Our starting design is a nanobody modelled against a PDZ domain-containing protein from Rhabditida, where it sits across two loops and the end of a helix.

Target sequence: MNPCPRLCNLEKSQPTDEFGYNMQEEKGLGHFIGTVDFGGIGFRAGLALGQRIVGVNGELIHPNTANTKVISLIKQDPLKIQLLVASEEVDRWFKQNKAEYSFDHAIVIRYPTLERTPVALKRRHHHHPALAVGANSVHS

Starting nanobody: QVQLVESGGGLVQAGGSLRLSCAASGFIFSDYTMAWYRQAPGKEREWVAAINLEGDVTKYADSVKGRFTISRDNAKNTVYLQMNSLKPEDTAVYYCYVKLDEDYWGQGTQVTVSA

Computed backbone of the complex, before any changes:
């Protein structure tokens, strides 16, 4: 069975919602998913810590793609992002086999919305945007 | 300091039009999605419209689709809301909004639509 990237469709209901992930640039290596809020939009779409972003909104993202280009694509639609992401294991396979990523050959993940217990998951104020513009540090 | 300053509110009869403006400063305006929210007395603040960085993708709440148009001028650091076919139900304080690391709101401009 060939390893496959994930195609993650994230959608907010309104601008104040959080996608619930952050992104970090590692120069020369690419753009990576950092923290992912448990049960959030990104989590339910299949984002996980350490995935490399290999595509955004139909465009492939390479290790040398400029940070400003990636941010521009992520911000293209105020309420939606489509991310193609690869785990370290998947990315290693693609690199070793000189394979090219494609939006047509991806696993689509969708986890159900989790029911909250009355006590356990109330959050204090959350201040982590989905990405940082012009910097290597990111909030979600 | 991030500042958002709304203007253009006022009193208008039902069926009329108003154009709101929001002047932005203290951040790189062209790097951010902008939005309008509104709050009627006794109600929660509700989303109205949003616009992307370049102004070519816009989104609207169902209650205003076809009547309101959001736009922006990145050279003037200003976002606009053209409100047509106004109804008494549109009466509210209208707020400009941007999300940087934190949420930022303007102080609001009152729109009052009389029957």
């Amino acid at each position: 069975m060939n390893p496959c990237p994930r195609l993650c469709n994230l959608e907010k209901s309104q601008p104040t919602d959080e996608f619930g992930y952050n992104m970090q640039e590692e120069k020369g290596l690419g753009h990576f998913i950092g923290t992912v809020d448990f049960g959030g939009i990104g989590f339910r779409a299949g984002l996980a810590l350490g995935q490399r972003i290999v595509g955004v909104n139909g465009e492939l993202i390479h290790p040398n793609t400029a940070n400003t280009k990636v941010i521009s694509l992520i911000k293209q639609d105020p309420l939606k992002i489509q991310l193609l992401v690869a785990s370290e294991e998947v990315d290693r396979w693609f690199k070793q086999n000189k394979a090219e990523y494609s939006f047509d050959h991806a696993i689509v993940i969708r986890y159900p919305t989790l029911e909250r217990t009355p006590v356990a998951l109330k959050r204090r104020h959350h201040h982590h945007p989905a990405l940082a513009v012009g910097a290597n540090s990111v909030h979600s | 300091q991030v500042q958002l300053v709304e203007s253009g509110g006022g009193l208008v009869q039902a069926g009329g039009s108003l154009r709101l403006s929001c002047a932005a400063s203290g951040f790189i305006f062209s790097d951010y999605t902008m939005a309008w929210y509104r709050q009627a007395p006794g109600k929660e603040r509700e989303w109205v419209a949003a616009i992307n960085l370049e102004g070519d993708v816009t989104k609207y709440a169902d209650s205003v689709k076809g009547r309101f148009t959001i736009s922006r001028d990145n050279a003037k650091n200003t976002v606009y809301l053209q409100m047509n076919s106004l109804k008494p139900e549109d009466t509210a304080v209208y707020y400009c909004y941007v999300k940087l690391d934190e949420d930022y709101w303007g102080q609001g401009t009152q729109v009052t639509v009389s029957a």

Numbering runs sequentially along each chain, without an antibody scheme. All structures and effects here come from computation, with no experiment behind them.

The nanobody's A35, Y37, W47, Y97, K99 and W105 gather around the target loop from Q14 to E18. Its D31, T33, N52, L53, V57 and K59 meet the target stretch from K75 to L79. Each step edits the incumbent, meaning the best nanobody so far, and is judged against it.

Problem: We begin with D31S+Y32E in CDR1. D31 hydrogen-bonds through its backbone to target K75, which Y32 only grazes. May I ask whether this pair is bad news for predicted binding?

Solution: No, it's good news, and the pair enters the incumbent. S31 keeps the backbone bond, while E32 forms a salt bridge with K75. Matching that lysine with a negative charge probably helps, though this step alone cannot separate the two edits.

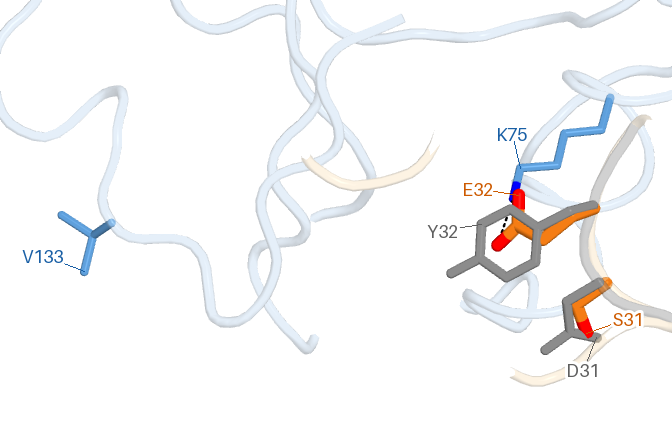
D31S+Y32E beside target K75 and V133, with old side chains gray, new ones orange and target residues blue. Throughout, dashed lines are the polar contacts of just the one model drawn; the text follows the consensus of the predictions, so the two can differ.

Problem: S31 bonds to target K75 through its backbone. State whether S31T is favourable or unfavourable for predicted binding.

Solution: Neither; it looks neutral, and we keep S31. Threonine makes the same bond, which presumably cares little about an extra methyl group on the side chain.

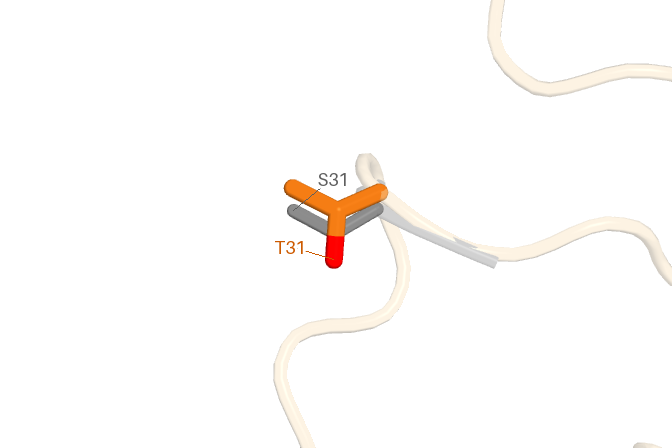
S31T, with no target residue near enough to be drawn.

Problem: V57, in CDR2, rests against target D77 and P78. Does the V57P variant hold the target more tightly?

Solution: Seemingly not; its predicted grip loosens greatly, and V57 stays. The variant has no reliable placement from which to read contacts. Proline restricts the backbone and lacks an amide hydrogen, so it may distort this part of CDR2.

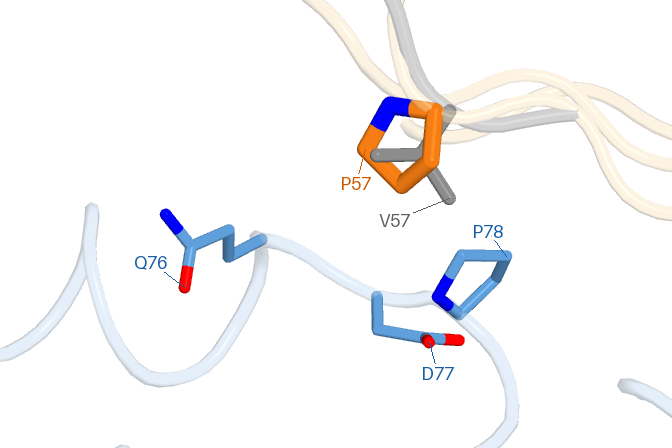
V57P beside target Q76, D77 and P78.

Problem: V57D replaces the same valine, on target D77 and P78, with an acid. Is that bad news for binding?

Solution: Yes, very bad news by prediction, so valine remains. The binding arrangement is again uncertain. Aspartate might repel D77, but two such different losses suggest that valine's nonpolar packing itself matters.

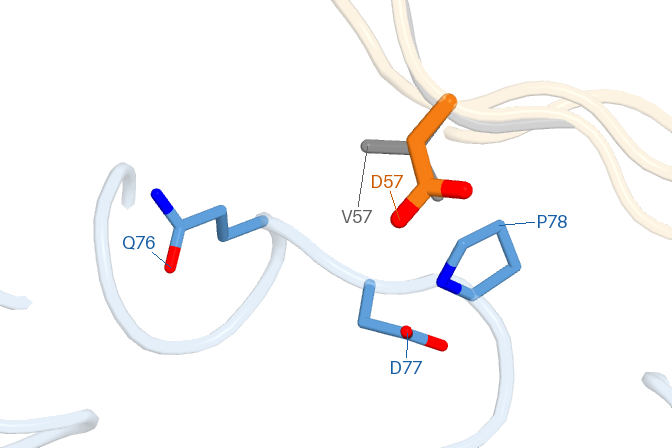
V57D laid onto the earlier design's pose, near target Q76, D77 and P78.

Problem: The small A35 lies against target P15. State whether A35L is favourable or unfavourable for binding.

Solution: Strongly unfavourable, as computed, and we keep alanine. No trustworthy complex emerges. A plausible reading is that P15 leaves room for a methyl group, and leucine crowds it out.

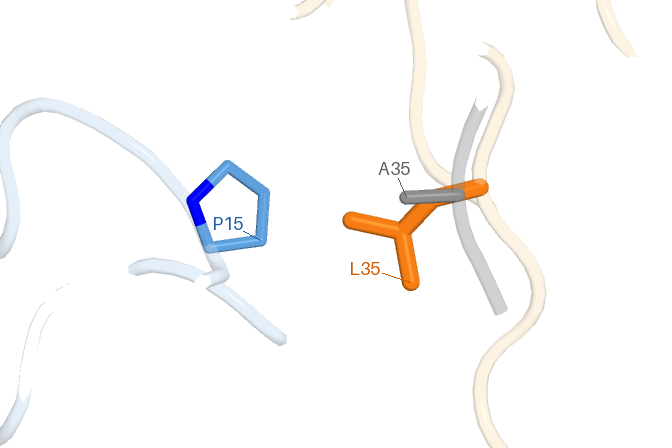
A35L beside target P15.

Problem: L53 leans on target K75. In the incumbent, K99 of CDR3 touches target T16 and forms a salt bridge with target E18. Does L53G+K99R hold on more tightly?

Solution: Seemingly not; the modelled grip is far looser, and neither edit is kept. The variant cannot be placed with confidence. Glycine gives up leucine's packing surface, and arginine, though still positive, has a different shape from lysine. Either or both could be responsible.

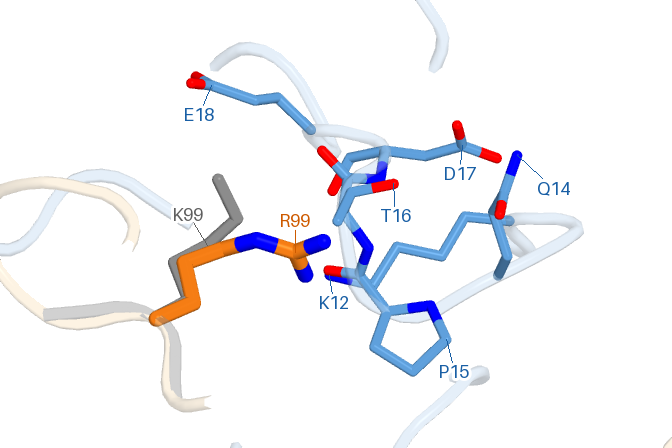
K99R laid onto the earlier design's pose, near target K12 and Q14 through E18.

Problem: Consider E32Y+L53I. E32 pairs its charge with target K75, and L53 rests on the same lysine. Would you call these edits bad news for binding?

Solution: Yes, the prediction is bad news, and the incumbent stands. I53 still lies against K75, but Y32 hardly reaches it. The missing salt bridge is the likelier cause, although isoleucine's share is not isolated.

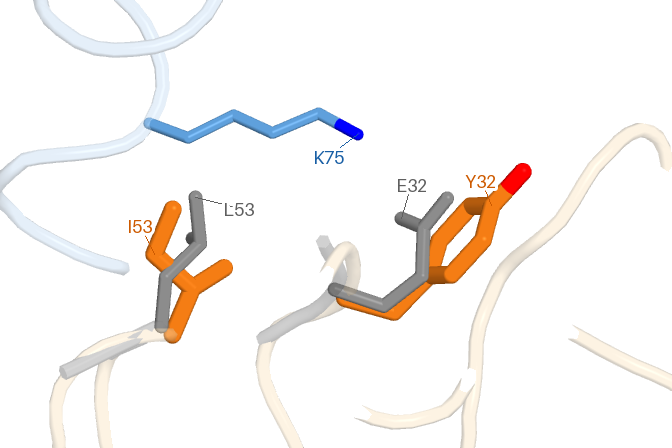
E32Y+L53I around target K75.

Problem: Y97, in CDR3, lies against target P15 and T16. State whether Y97G is favourable or unfavourable for predicted binding.

Solution: Unfavourable, so Y97 stays. Glycine makes no lasting contact, and the effects spread. The binder's Y37 loses its hydrogen bond to target Q14 and its packing against P15, and K99 leaves T16, although the binder's D103 now touches that threonine. The tyrosine ring probably both covers the loop and steadies its neighbours.

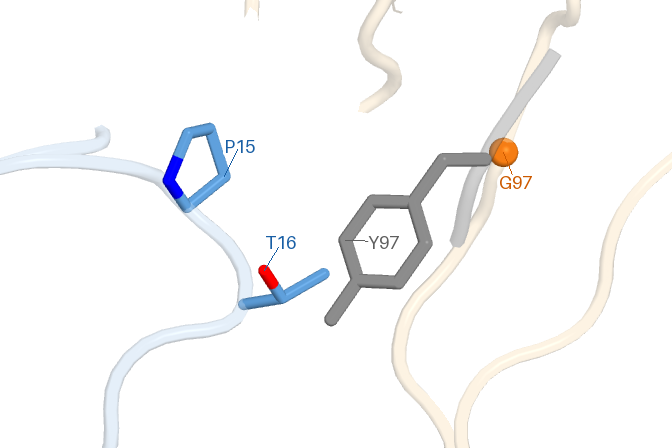
Y97G beside target P15 and T16.

Problem: S31 has its backbone bond to target K75, while K99 touches target T16 and pairs with target E18. Does S31E+K99H tighten the hold?

Solution: Seemingly not; the predicted grip loosens, and we drop both edits. E31 preserves the backbone bond, but H99 has no stable partner on the target. Histidine is shorter than lysine and mostly uncharged, so the lost salt bridge is a reasonable suspect, though E31 may contribute.

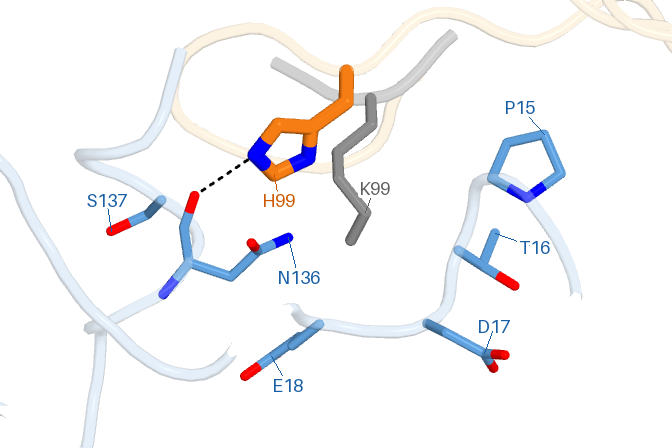
K99H near target P15 through E18, N136 and S137.

Problem: L53V shortens the side chain that rests on target K75. May I ask whether that is bad news for binding?

Solution: Yes, it is predicted to be, and leucine stays. V53 has no steady hold on the target, and elsewhere the binder's K99 slips off target T16. Leucine and isoleucine both reach K75, so valine seems too short to meet the lysine's hydrocarbon stem.

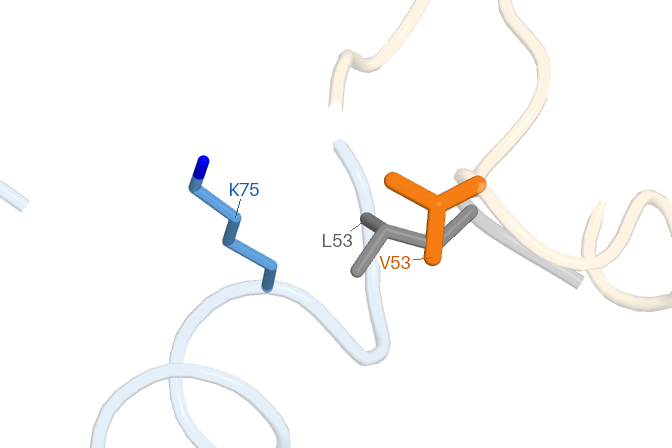
L53V beside target K75.

Problem: S31 and L53 both meet target K75, one by its backbone and one by packing. State whether S31F+L53V is favourable or unfavourable for binding.

Solution: Unfavourable in the model, and the incumbent is unchanged. F31 retains the backbone bond, while V53 again loses touch. Since L53V is a setback by itself, it could explain this result, and phenylalanine does not rescue it.

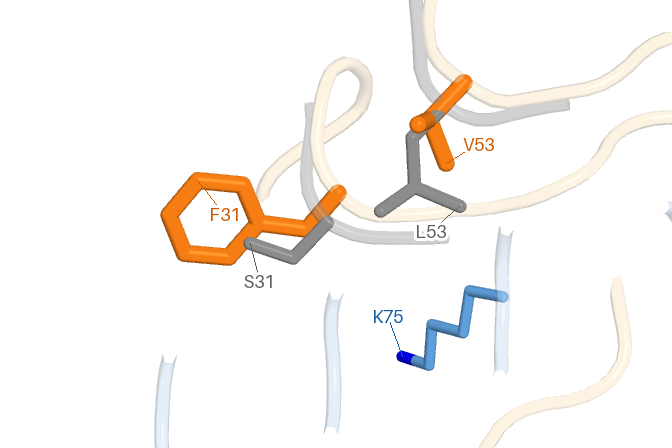
S31F+L53V around target K75.

Problem: A35 touches target P15, and Y97 covers target P15 and T16. Does the A35M+Y97F variant hold on more tightly?

Solution: Seemingly not; its expected grip weakens sharply, and both edits are set aside. There is no dependable pose to inspect. Methionine may crowd P15, as we suspect of leucine, but we cannot exclude a cost from losing the tyrosine hydroxyl.

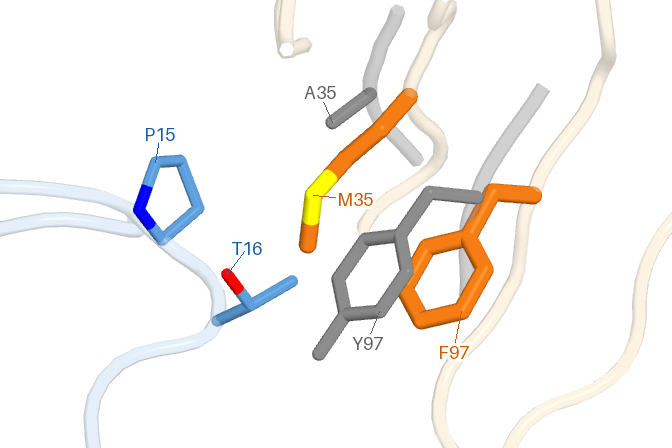
A35M+Y97F beside target P15 and T16.

Problem: E32W puts a large aromatic ring where glutamate forms a salt bridge with target K75. Is this bad news for predicted binding?

Solution: Yes, it's bad news, and E32 remains. Tryptophan does settle against K75, but contact with a neutral ring apparently cannot replace the attraction between opposite charges.

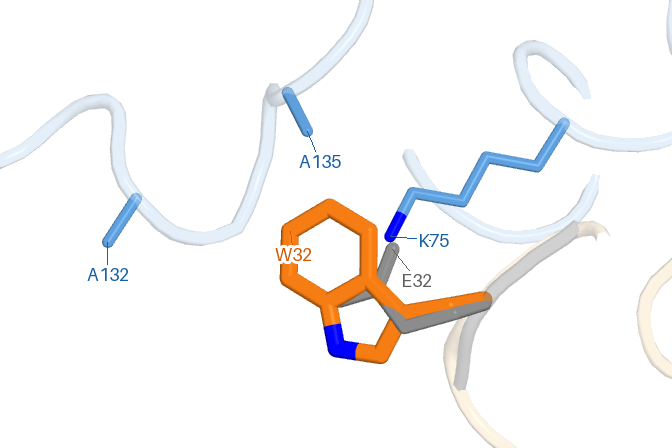
E32W near target K75, A132 and A135, with the old binder laid onto the new pose.

Problem: Now E32Y alone replaces that glutamate, the charge partner of target K75. State whether it is favourable or unfavourable for binding.

Solution: Unfavourable, by prediction, so we keep glutamate. Y32 merely brushes K75, and the binder's K99 loses contact with target T16. Because S31 is unchanged, this isolates the value of E32 within our opening pair and supports the salt bridge as the explanation.

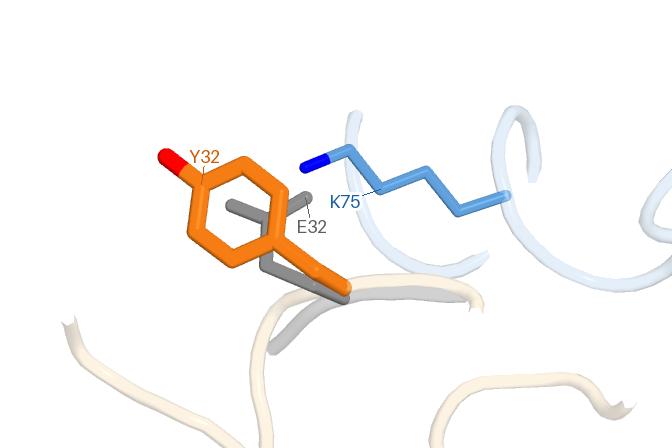
E32Y beside target K75.

Problem: I51, in CDR2, makes only glancing contact with target P78. Does I51V hold the target more tightly?

Solution: Seemingly not; its computed grip stays similar, and I51 is retained. Valine skims P78 just as lightly, so the missing carbon probably does little at the interface.

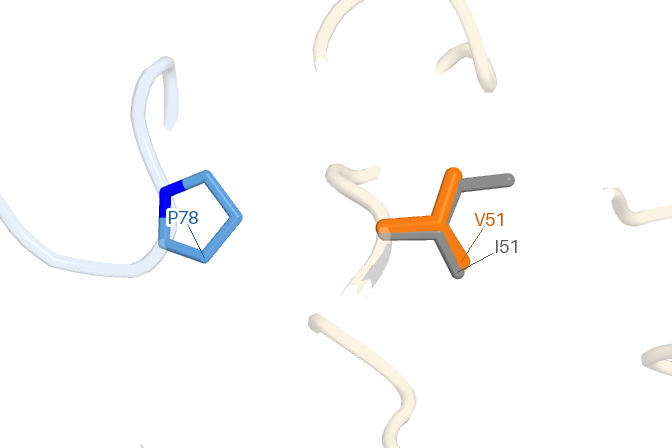
I51V beside target P78.

Problem: K59 forms a salt bridge with target D77 and lies along target P78 and L79, close to the like charge of target K80. Would K59I be bad news for binding?

Solution: Yes, the predicted loss is large, and lysine stays. No convincing placement is found. The salt bridge and the long side chain's packing probably outweigh any repulsion from K80, and a shorter, branched, neutral residue seems a poor substitute.

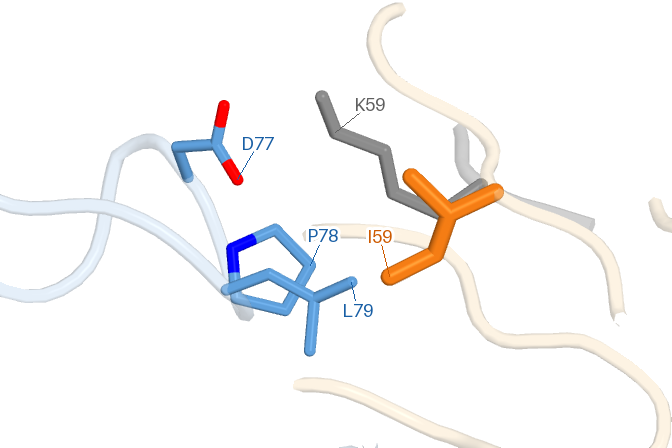
K59I beside target D77, P78 and L79.

Problem: T58, in CDR2, has no persistent contact with the target. State whether T58P is favourable or unfavourable for predicted binding.

Solution: Favourable, and T58P joins the incumbent. P58 makes no persistent contact either, so the contacts do not explain the gain. Perhaps proline stiffens the backbone between the binder's V57 and K59 in a useful shape, but that is conjecture.

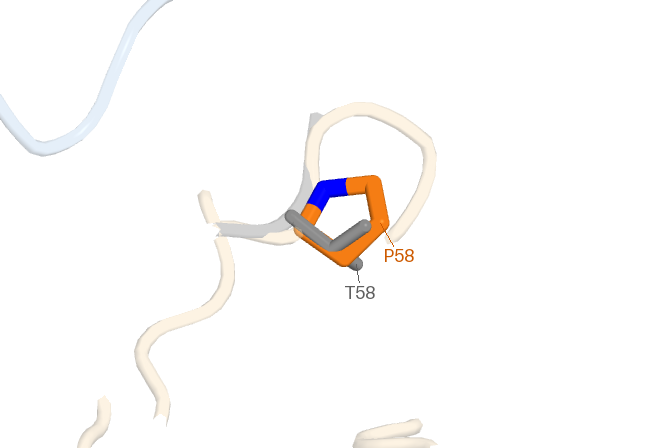
T58P, with the old binder laid onto the new pose and no target residue near enough to be drawn.

Problem: T33, in CDR1, sits against target P78. Does the T33I variant hold on more tightly?

Solution: Seemingly yes; its predicted grip tightens, and we carry T33I forward. I33 keeps the contact with P78 and also reaches target K75. A larger, wholly nonpolar side chain probably suits the surface formed by the proline ring and the lysine stem.

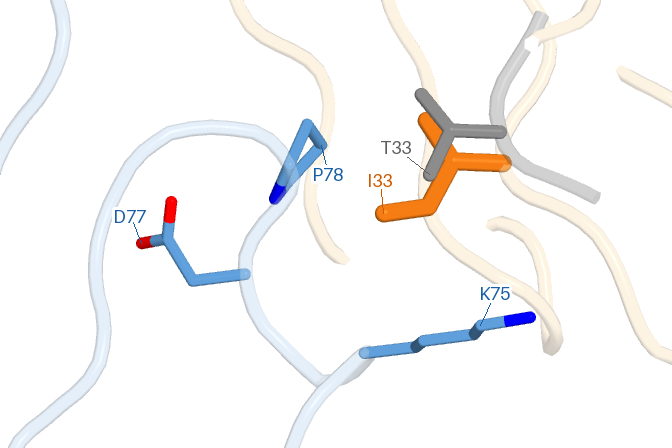
T33I beside target K75, D77 and P78.

The best design overall is therefore D31S+Y32E+T33I+T58P. It is predicted to bind far better than the starting nanobody, and its interface is modelled with confidence.

Final nanobody: QVQLVESGGGLVQAGGSLRLSCAASGFIFSSEIMAWYRQAPGKEREWVAAINLEGDVPKYADSVKGRFTISRDNAKNTVYLQMNSLKPEDTAVYYCYVKLDEDYWGQGTQVTVSA

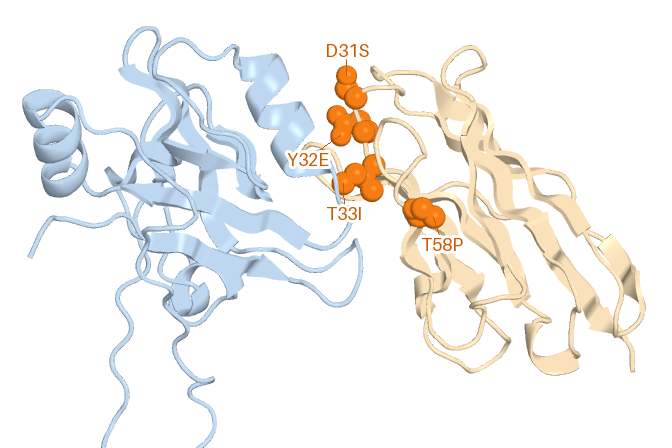
The whole final complex, with the target pale blue, the binder pale orange and the side chains that differ from the start as orange spheres.

What, then, does this target want from a binder? Around target K75, the predictions favour a negative charge from E32 and nonpolar side chains with enough reach, I33 and L53. Binder position 31 contributes through its backbone and keeps that bond with every side chain tried. Along target D77 to L79, they favour the compact, nonpolar V57 and the long, positive K59, with proline between them at 58.

At the target loop from Q14 to E18, they favour a small A35 against P15, the aromatic Y97 over P15 and T16, and K99 paired with E18. The binder's framework aromatics Y37, W47 and W105 also line this loop, and its N52 hydrogen-bonds to the backbone of target Q76, though no edit tests these four.

On the binder, the predictions argue against bulk at 35, proline or aspartate at 57, trimming L53 or Y97, and trading the charges at 32, 59 and probably 99 for neutral side chains.